# A Helical Minibinder Against a DUF2442 Domain

A tyrosine stands beside a glycine-rich loop on the DUF2442 domain-containing protein from the PVC group of bacteria, offering an aromatic ring next to a stretch of bare backbone. Nearby lie an acidic strand and a short helix bearing both kinds of charge.

Target sequence: MGILAPSTDERVKSVRSDCDTLSVDLMDGRTITVPLTWYPRLLNATQEQRDHWELSGGGYGIHWPDVDEDLSTEGLLRGAPAPKSQFIKAKS

Starting binder, 90 residues: SKKRERQRKLIIKDIKILKKKAKSKSEEELQELVLKIGRDFAIKNGAEELANDKRKAFRYFIRIAEKIKDISEELFKLFRKNGLFRILNQ

In silico complex, binder last:
């Protein structure tokens, strides 16, 4: 029995988080883990709020209604954090 | 329903426009076009309160499109191909 070549599928399979990280499993078996500090709205949410996620865009996006946050799997794969406006500017 | 069919026709037109523009426009230009599409769609569909927030209007557009299964797969593949889901991270 041969081994088939993998095909990519960047749609979200599942989402989980802890106090430090967000992990997104893709339908093709990859997992993307990023620091929660990249997403202040998620960092400052309760665990219950972070657990309350839903698929968006046929699975290419994730929406958290309690904190009005959205992420895309394309953005996660590219390493795109939240917009700079959500972060406190460093003083010079 | 007539509302669903009108929405379907609007989205089909948007897909055609995006396919044509994708051949000549940058990712940033396509993102601006899609943000305009989302805003106009929200207004046309009685969700005017969302027109002041382009990201929320875009999310509304996506959610309505998801309900029209025969065209949503084509639209979302087009969005993925052209970097348009990154609007959600903005």
């Amino acid at each position: 029995m041969g081994i088939l070549a993998p095909s990519t599928d960047e749609r979200v399979k599942s989402v989980r988080s802890d106090c430090d990280t967000l992990s997104v499993d893709l339908m093709d078996g990859r997992t993307i883990t990023v620091p929660l500090t990249w997403y202040p709205r998620l960092l400052n949410a309760t665990q219950e709020q972070r657990d309350h996620w839903e698929l968006s865009g046929g699975g290419y996006g994730i929406h958290w209604p309690d904190v009005d946050e959205d992420l895309s799997t394309e953005g996660l794969l590219r390493g795109a954090p939240a917009p700079k406006s959500q972060f406190i500017k460093a003083k010079s | 329903s007539k509302k669903r069919e009108r929405q379907r026709k609007l989205i089909i037109k948007d897909i055609k426009i995006l396919k044509k523009k994708a051949k000549s426009k940058s990712e940033e230009e396509l993102q601006e076009l899609v943000l305009k599409i989302g805003r106009d769609f929200a207004i046309k569909n009685g969700a005017e309160e969302l027109a002041n927030d382009k990201r929320k209007a875009f999310r509304y557009f996506i959610r309505i499109a998801e309900k029209i299964k025969d065209i949503s797969e084509e639209l979302f593949k087009l969005f993925r191909k052209n970097g348009l889901f990154r609007i959600l991270n903005q």

Every structure and outcome here is computed, with no measured affinity behind it.

At the outset, the binder's Phe76, Arg80 and Phe85 gather around the target's Tyr60. Its fourth helix presents Arg55, Lys56 and Arg59 to the acidic strand at Asp68 and Asp70, while its sixth helix reaches across the target from Asp70 to Arg78. Each mutant is built on and compared with the template, the best design so far.

## 1. E66K

Scoring of E66K places its predicted binding far below the template's. The binder's Glu66, in helix 4, hydrogen-bonds to the backbone of target Gly57, and with lysine the complex cannot be modelled reliably. A carboxylate can accept hydrogen bonds from a loop's exposed amides, whereas lysine only donates, which probably explains the loss.

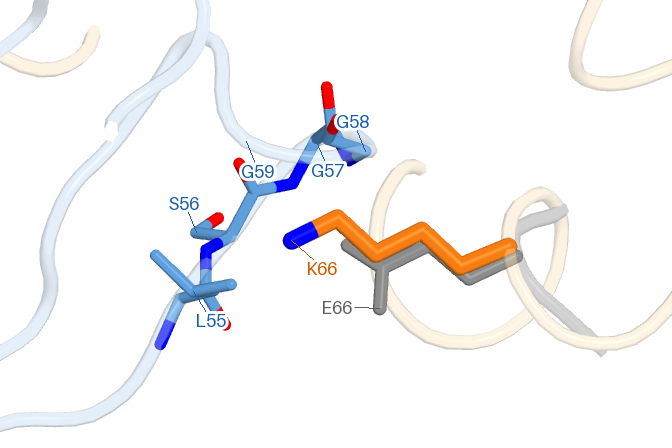
E66K laid onto the earlier design's pose near target Ser56, Gly57 and Gly58, with the old side chain gray, the new one orange and target residues blue. Throughout, dashed lines are the polar contacts of just the one model drawn; the discussion ignores those that don't recur across predictions.

## 2. L88R

Predicted affinity for the L88R mutant drops steeply. The binder's Leu88, in helix 6, rests against target Asp70; arginine leaves the binding geometry uncertain. A positive charge might seem a natural partner for aspartate, but this spot appears to need a compact, nonpolar side chain.

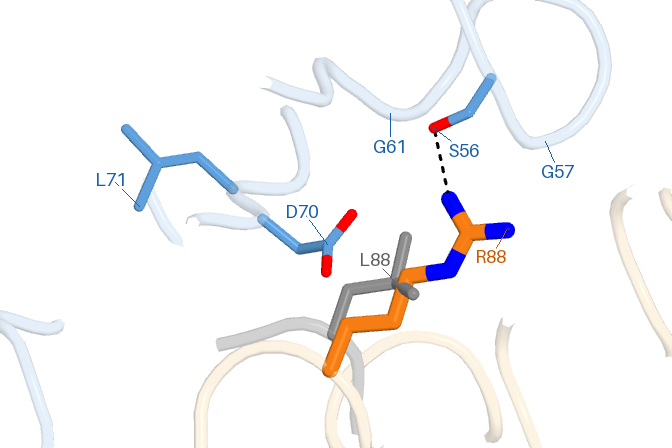
L88R beside target Ser56, Asp70 and Leu71.

## 3. I62L

With I62L in place, predicted binding rises. The binder's Ile62, in helix 4, only grazes target Ser56 and Gly57, whereas leucine settles against Gly57. Moving the branch one carbon outward plausibly brings the methyl groups onto the loop. Elsewhere, binder Arg55 gains packing with target Asp70, and binder Asn89 leaves target Leu71. This mutant becomes the template.

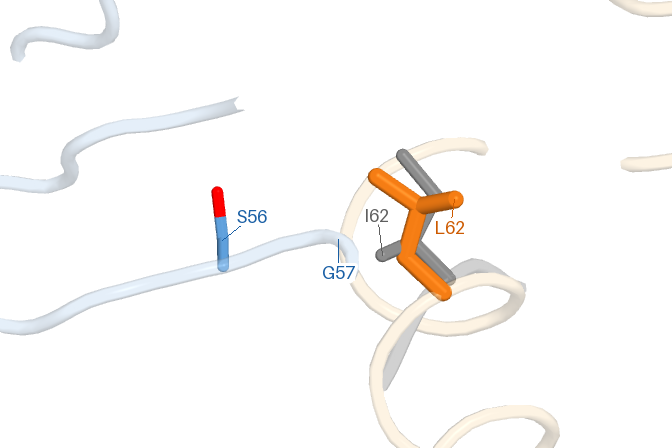
I62L next to target Ser56 and Gly57.

## 4. L84F/F85M

On this prediction, L84F/F85M would make binding much weaker. In the binder's helix 6, Leu84 brushes target Glu74, and its replacement finds no lasting partner. Met85 still meets target Gly57 and Tyr60, but lacks the backbone hydrogen bond Phe85 makes to target Ser72. A flexible chain may cover this surface less well than a flat ring, though either swap could be responsible.

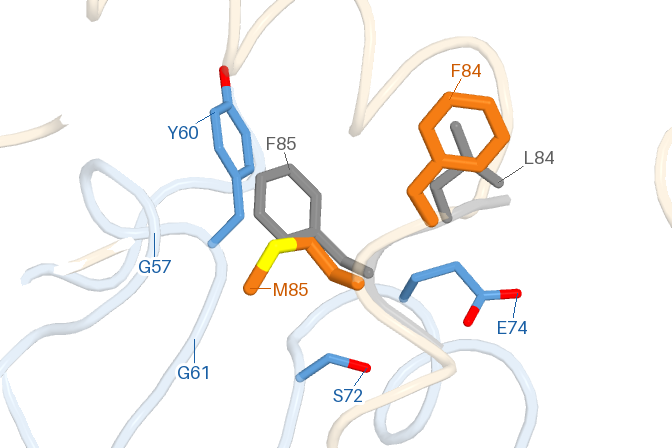
L84F/F85M with target Gly57, Tyr60, Ser72 and Glu74.

## 5. S24T

S24T brings no appreciable change in predicted binding. Neither serine nor threonine at this position in the binder's helix 1 holds a contact with the target, so the extra methyl group has little to act on. The template stays.

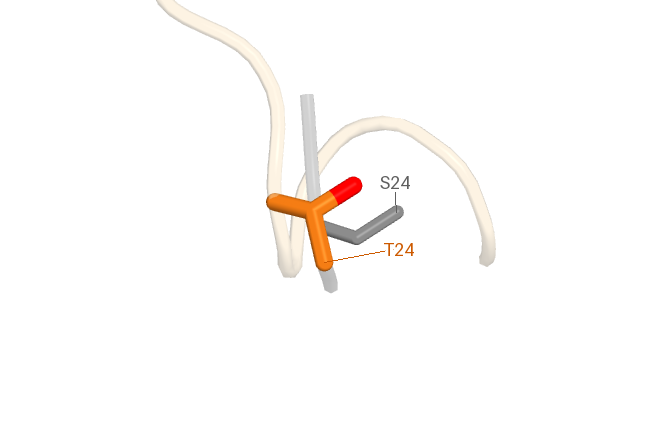
S24T, with no target residue near enough to draw.

## 6. L18I

Introducing L18I is expected to leave binding about the same. This helix 1 position also stays clear of the target with either side chain. Binder Glu66 gains packing against target Gly57, without evident benefit, and the swap is not kept.

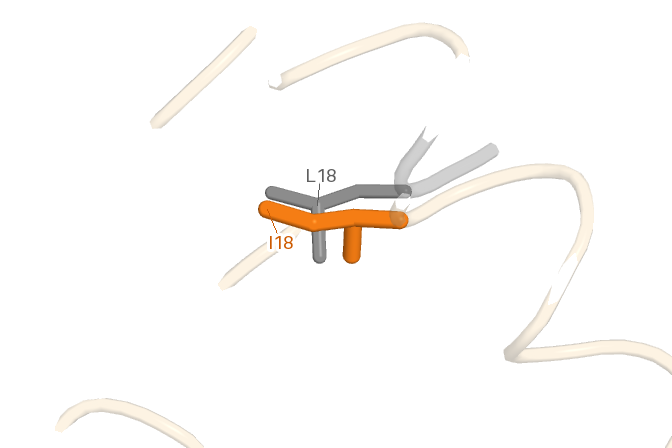
L18I, with no target residue in range.

## 7. L88R

L88R, now made on the template carrying Leu62, lands far below it in predicted binding. Leucine's contact with target Asp70 again gives way to a complex with no dependable arrangement. The closer fit at the glycine loop evidently does not make arginine acceptable here.

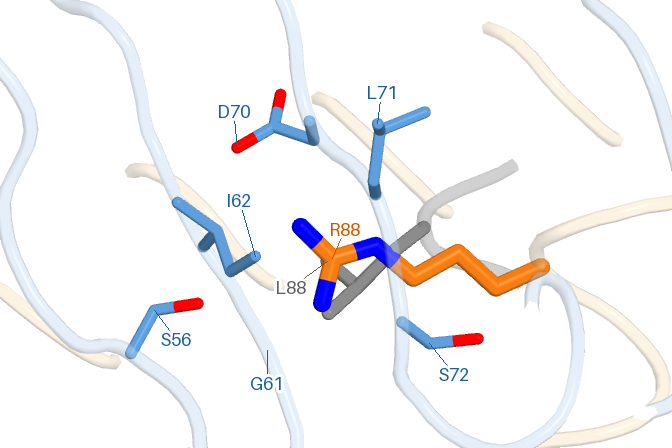
L88R among target Ser56, Asp70, Leu71 and Ser72.

## 8. G38A

Predicted affinity for the G38A mutant goes up. Neither residue at this position in the binder's helix 2 engages the target, and binder Lys56 even loses its salt bridge to target Asp68, so the contacts do not explain the gain. Alanine favors a helix more than glycine does and may steady the fold. The template now includes Ala38.

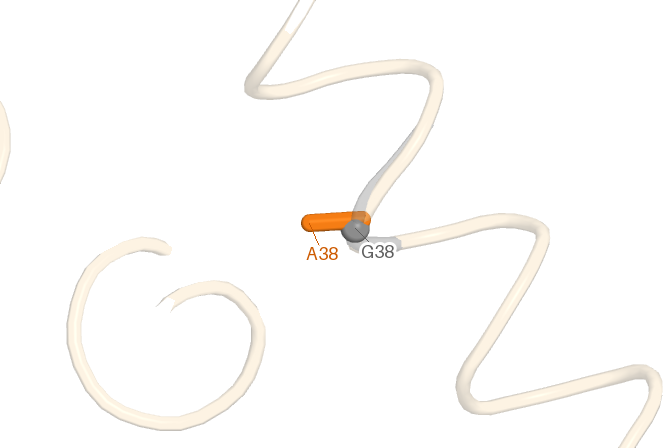
G38A, with no target residue close enough to show.

## 9. L62Q/E66D

With L62Q/E66D in place, modelled binding stays about level. Gln62 has only a glancing contact with target Gly57, where leucine sits snugly. Asp66 preserves glutamate's hydrogen bonds to the backbone of target Gly57 and Gly58, and also leans on Ser56 and Gly57. Farther off, binder Asn89 gains a hydrogen bond to target Arg78, while binder Arg55 lets go of target Asp68.

Gains and losses may cancel, but the shorter carboxylate appears able to serve the loop. Neither swap is retained.

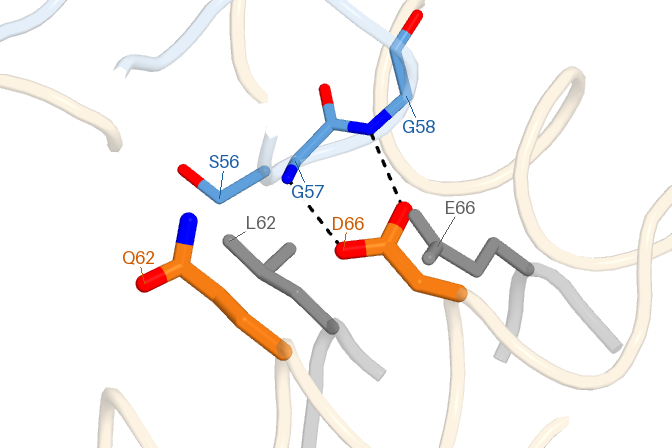
L62Q/E66D along target Ser56, Gly57 and Gly58.

## 10. R55M/N89I

R55M/N89I would, by this prediction, weaken binding severely. The binder's Arg55 forms salt bridges with target Asp68 and Asp70, while its Asn89 hydrogen-bonds to the side chain and backbone of target Ser72. Nonpolar replacements can supply none of these bonds, and no trustworthy complex emerges. The share owed to each swap is unknown.

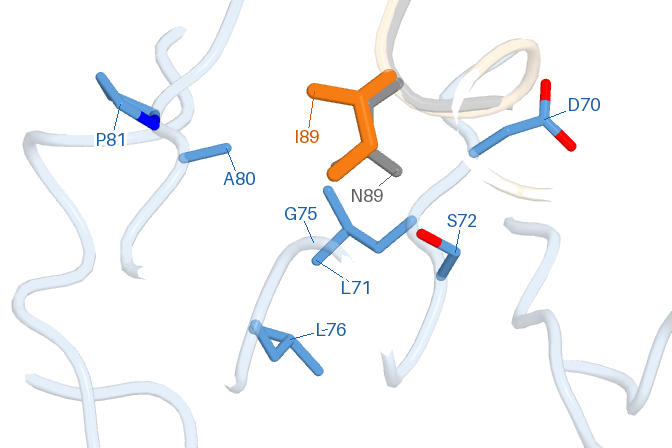
N89I near target Asp70, Leu71, Ser72 and Gly75.

## 11. K56R/E66L

K56R/E66L gives a far worse predicted binder, whose placement on the target is unresolved. The template's Lys56 has only a marginal contact with target Asp68, and arginine keeps its charge. Leu66 cannot reproduce glutamate's hydrogen bonds to target Gly57 and Gly58. Given the result with Lys66, losing the carboxylate is the likelier cause, although this pair does not isolate it.

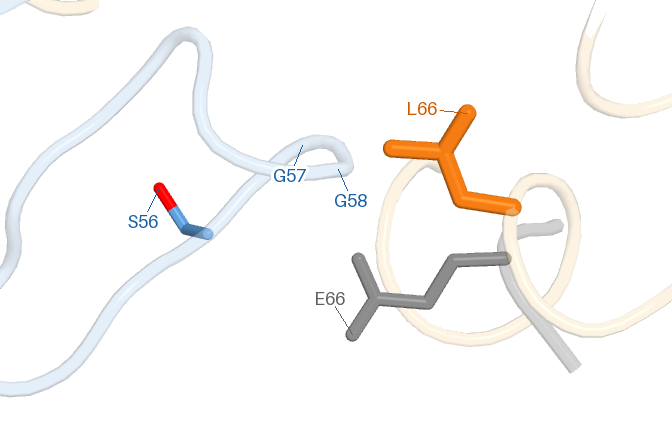
E66L laid onto the earlier design's pose beside target Ser56, Gly57 and Gly58.

## 12. R86N

Introducing R86N leaves predicted binding essentially intact. The binder's Arg86, in helix 6, lies against target Glu74 and Arg78, forming a salt bridge with the former while sharing the latter's charge. Asparagine stays against Glu74 and hydrogen-bonds to the backbone of target Gly75. The salt bridge seems dispensable, perhaps because repulsion offsets it. The template is unchanged.

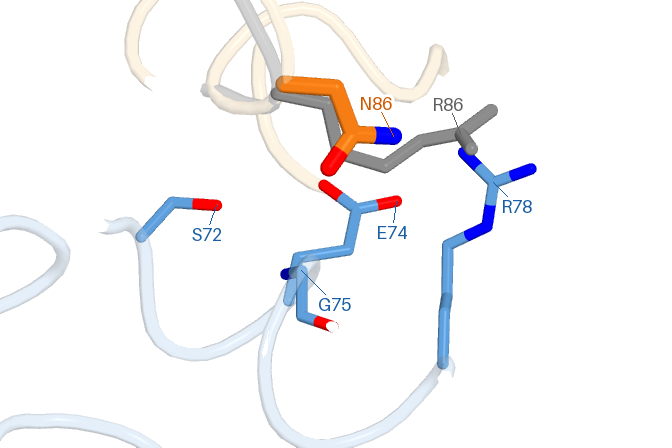
R86N facing target Glu74, Gly75 and Arg78.

## 13. R59Q/L62Q

R59Q/L62Q ranks far beneath the template in predicted binding, and its docking is uncertain. The binder's Arg59 lies across target His63 and Asp70 and forms salt bridges with Asp68 and Asp70, which neutral glutamine cannot do. Leu62, the contact with target Gly57, goes too. Since Gln62 is tolerated alongside Asp66, suspicion falls mainly on position 59, without proof.

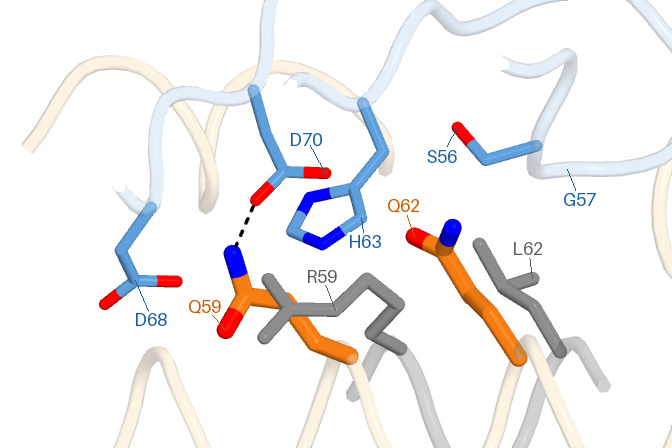
R59Q/L62Q with target Gly57, His63, Asp68 and Asp70.

## 14. R55K

Predicted affinity for the R55K mutant holds roughly steady. Lysine keeps the packing and salt bridge with target Asp70. It gives up arginine's bonds to target Asp68, but also escapes the like charge of target Arg41. A positive charge reaching Asp70 appears sufficient, and the template keeps arginine.

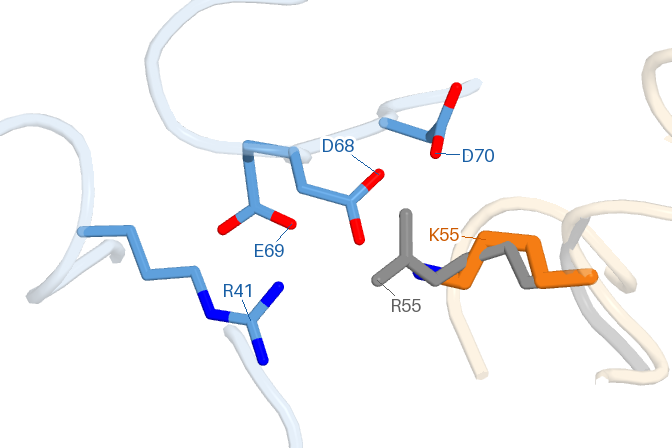
R55K near target Arg41, Asp68 and Asp70.

## 15. F76N/G83M

With F76N/G83M in place, computed binding falls sharply. The binder's Phe76, in helix 5, covers target Gly57 and Gly58; asparagine touches target Tyr60 instead. In the binder loop that follows, Met83 presses against target Glu74, which glycine scarcely reaches. Uncovering the target's glycines may be costly, as may replacing a flexible loop glycine, and the two effects cannot be separated.

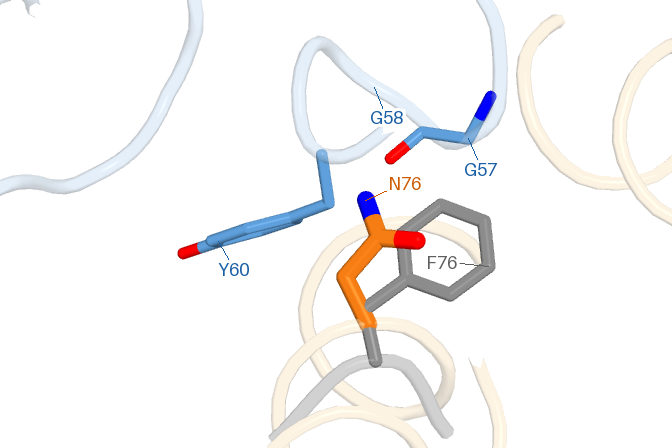
F76N beside target Gly57, Gly58 and Tyr60.

## 16. L88V

On this prediction, L88V would make binding much weaker. Leucine contacts target Asp70 and Ser72, and valine touches both as well as Leu71, so the local contacts do not account for the drop. Binder Arg55 does lose its packing against Asp70. Valine is shorter and less suited to a helix; taken with the arginine mutants, this suggests that leucine's shape matters as well as its nonpolar character.

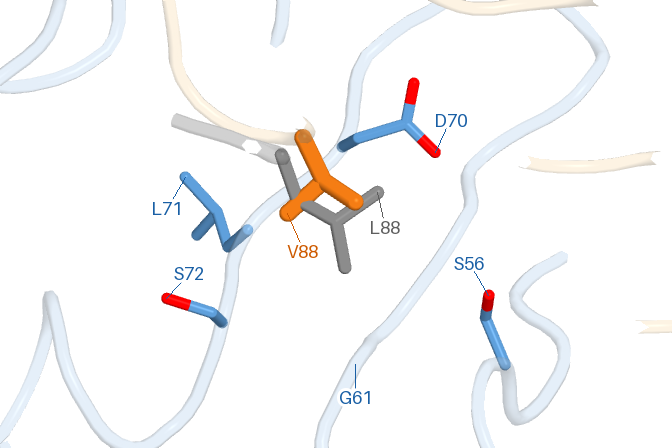
L88V against target Asp70, Leu71 and Ser72.

## 17. R86L

R86L yields a better predicted binder. Leucine keeps arginine's packing against target Glu74 and Arg78, shedding both the salt bridge and the repulsion. Asparagine also removes the charge but does not lie against Arg78, so the gain plausibly comes from covering the hydrocarbon stems of both target residues with an uncharged group.

Binder Phe85 also regains its backbone hydrogen bond to target Ser72, and binder Glu27 no longer sits close to the like charge of Glu74. Leu86 joins the template.

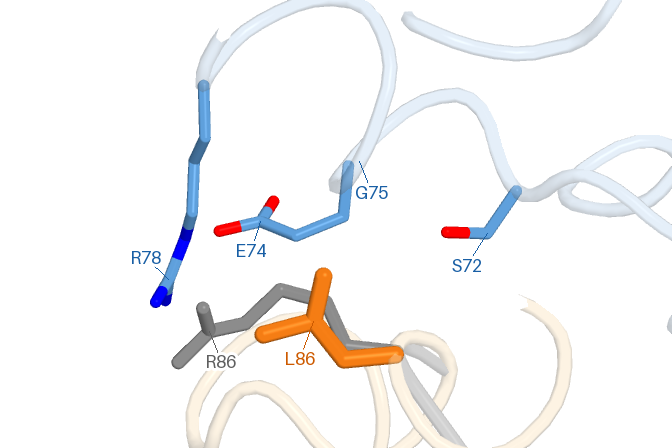
R86L facing target Glu74, Gly75 and Arg78.

## 18. L35I/K77E

Introducing L35I/K77E is predicted to raise binding. Position 35, in the binder's helix 2, has no steady target partner before or after. In helix 5, Glu77 just reaches target Tyr60, which lysine does not, and an unfavorable approach of binder Asp53 to target Asp68 disappears. These small changes do not clearly explain the gain or assign it to either swap. Both are carried forward.

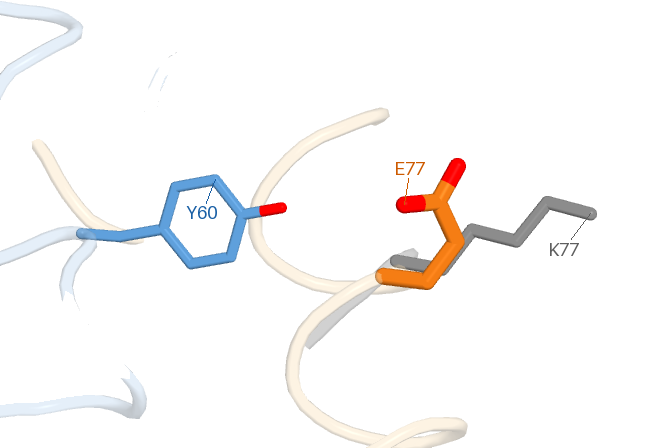
K77E near target Tyr60.

## 19. R55Q

R55Q comes out below the template in predicted binding. Glutamine holds none of arginine's contacts with target Asp68 and Asp70, and binder Lys56 loses its salt bridge to Asp68, which is present again in this template. Since lysine is tolerated at position 55, the missing positive charge is the probable cause. Arg55 stays.

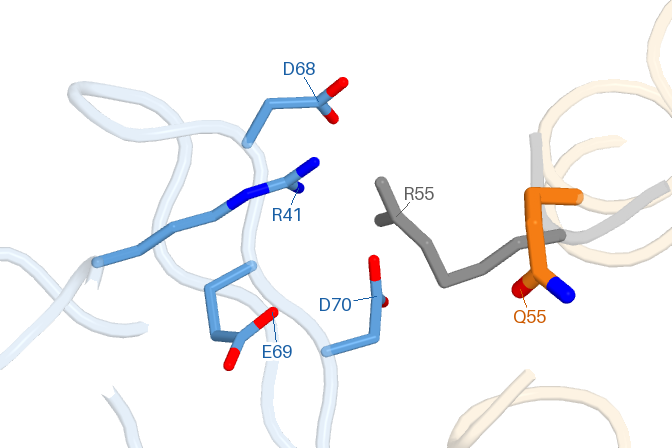
R55Q near target Arg41, Asp68 and Asp70.

## What the target asks of a binder

The best design carries L35I/G38A/I62L/K77E/R86L. It is predicted to bind far better than the starting design, with a confidently modelled interface.

Final sequence: SKKRERQRKLIIKDIKILKKKAKSKSEEELQELVIKIARDFAIKNGAEELANDKRKAFRYFLRIAEKIKDISEELFELFRKNGLFLILNQ

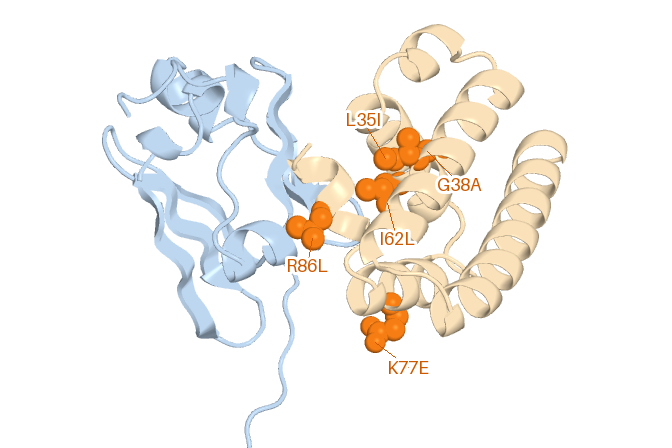
The final complex, with the target pale blue, the binder pale orange and side chains that differ from the start as orange spheres.

At the target's acidic strand, the predictions favor positive charge: arginine or lysine at binder position 55, and probably arginine at 59, which is altered only in a pair. At the glycine loop, they favor a carboxylate at binder position 66 to meet the backbone and leucine at 62 to lie against it. Binder Phe76 and Phe85 cover this loop and the neighboring Tyr60, though the evidence for keeping their rings also comes from paired swaps.

On the binder's helix 6, the predictions favor leucine at 88 against target Asp70 and Ser72, and leucine at 86 across target Glu74 and Arg78. Binder Asn89 supplies hydrogen bonds to target Ser72 and seems worth keeping. Away from the interface, alanine is preferred to glycine at binder position 38.

The swaps to avoid, on these predictions, are those that remove the carboxylate at 66, neutralize 55, or put arginine or valine at 88. A charged target residue does not always call for the opposite charge: at both 86 and 88, leucine is predicted to serve better than arginine.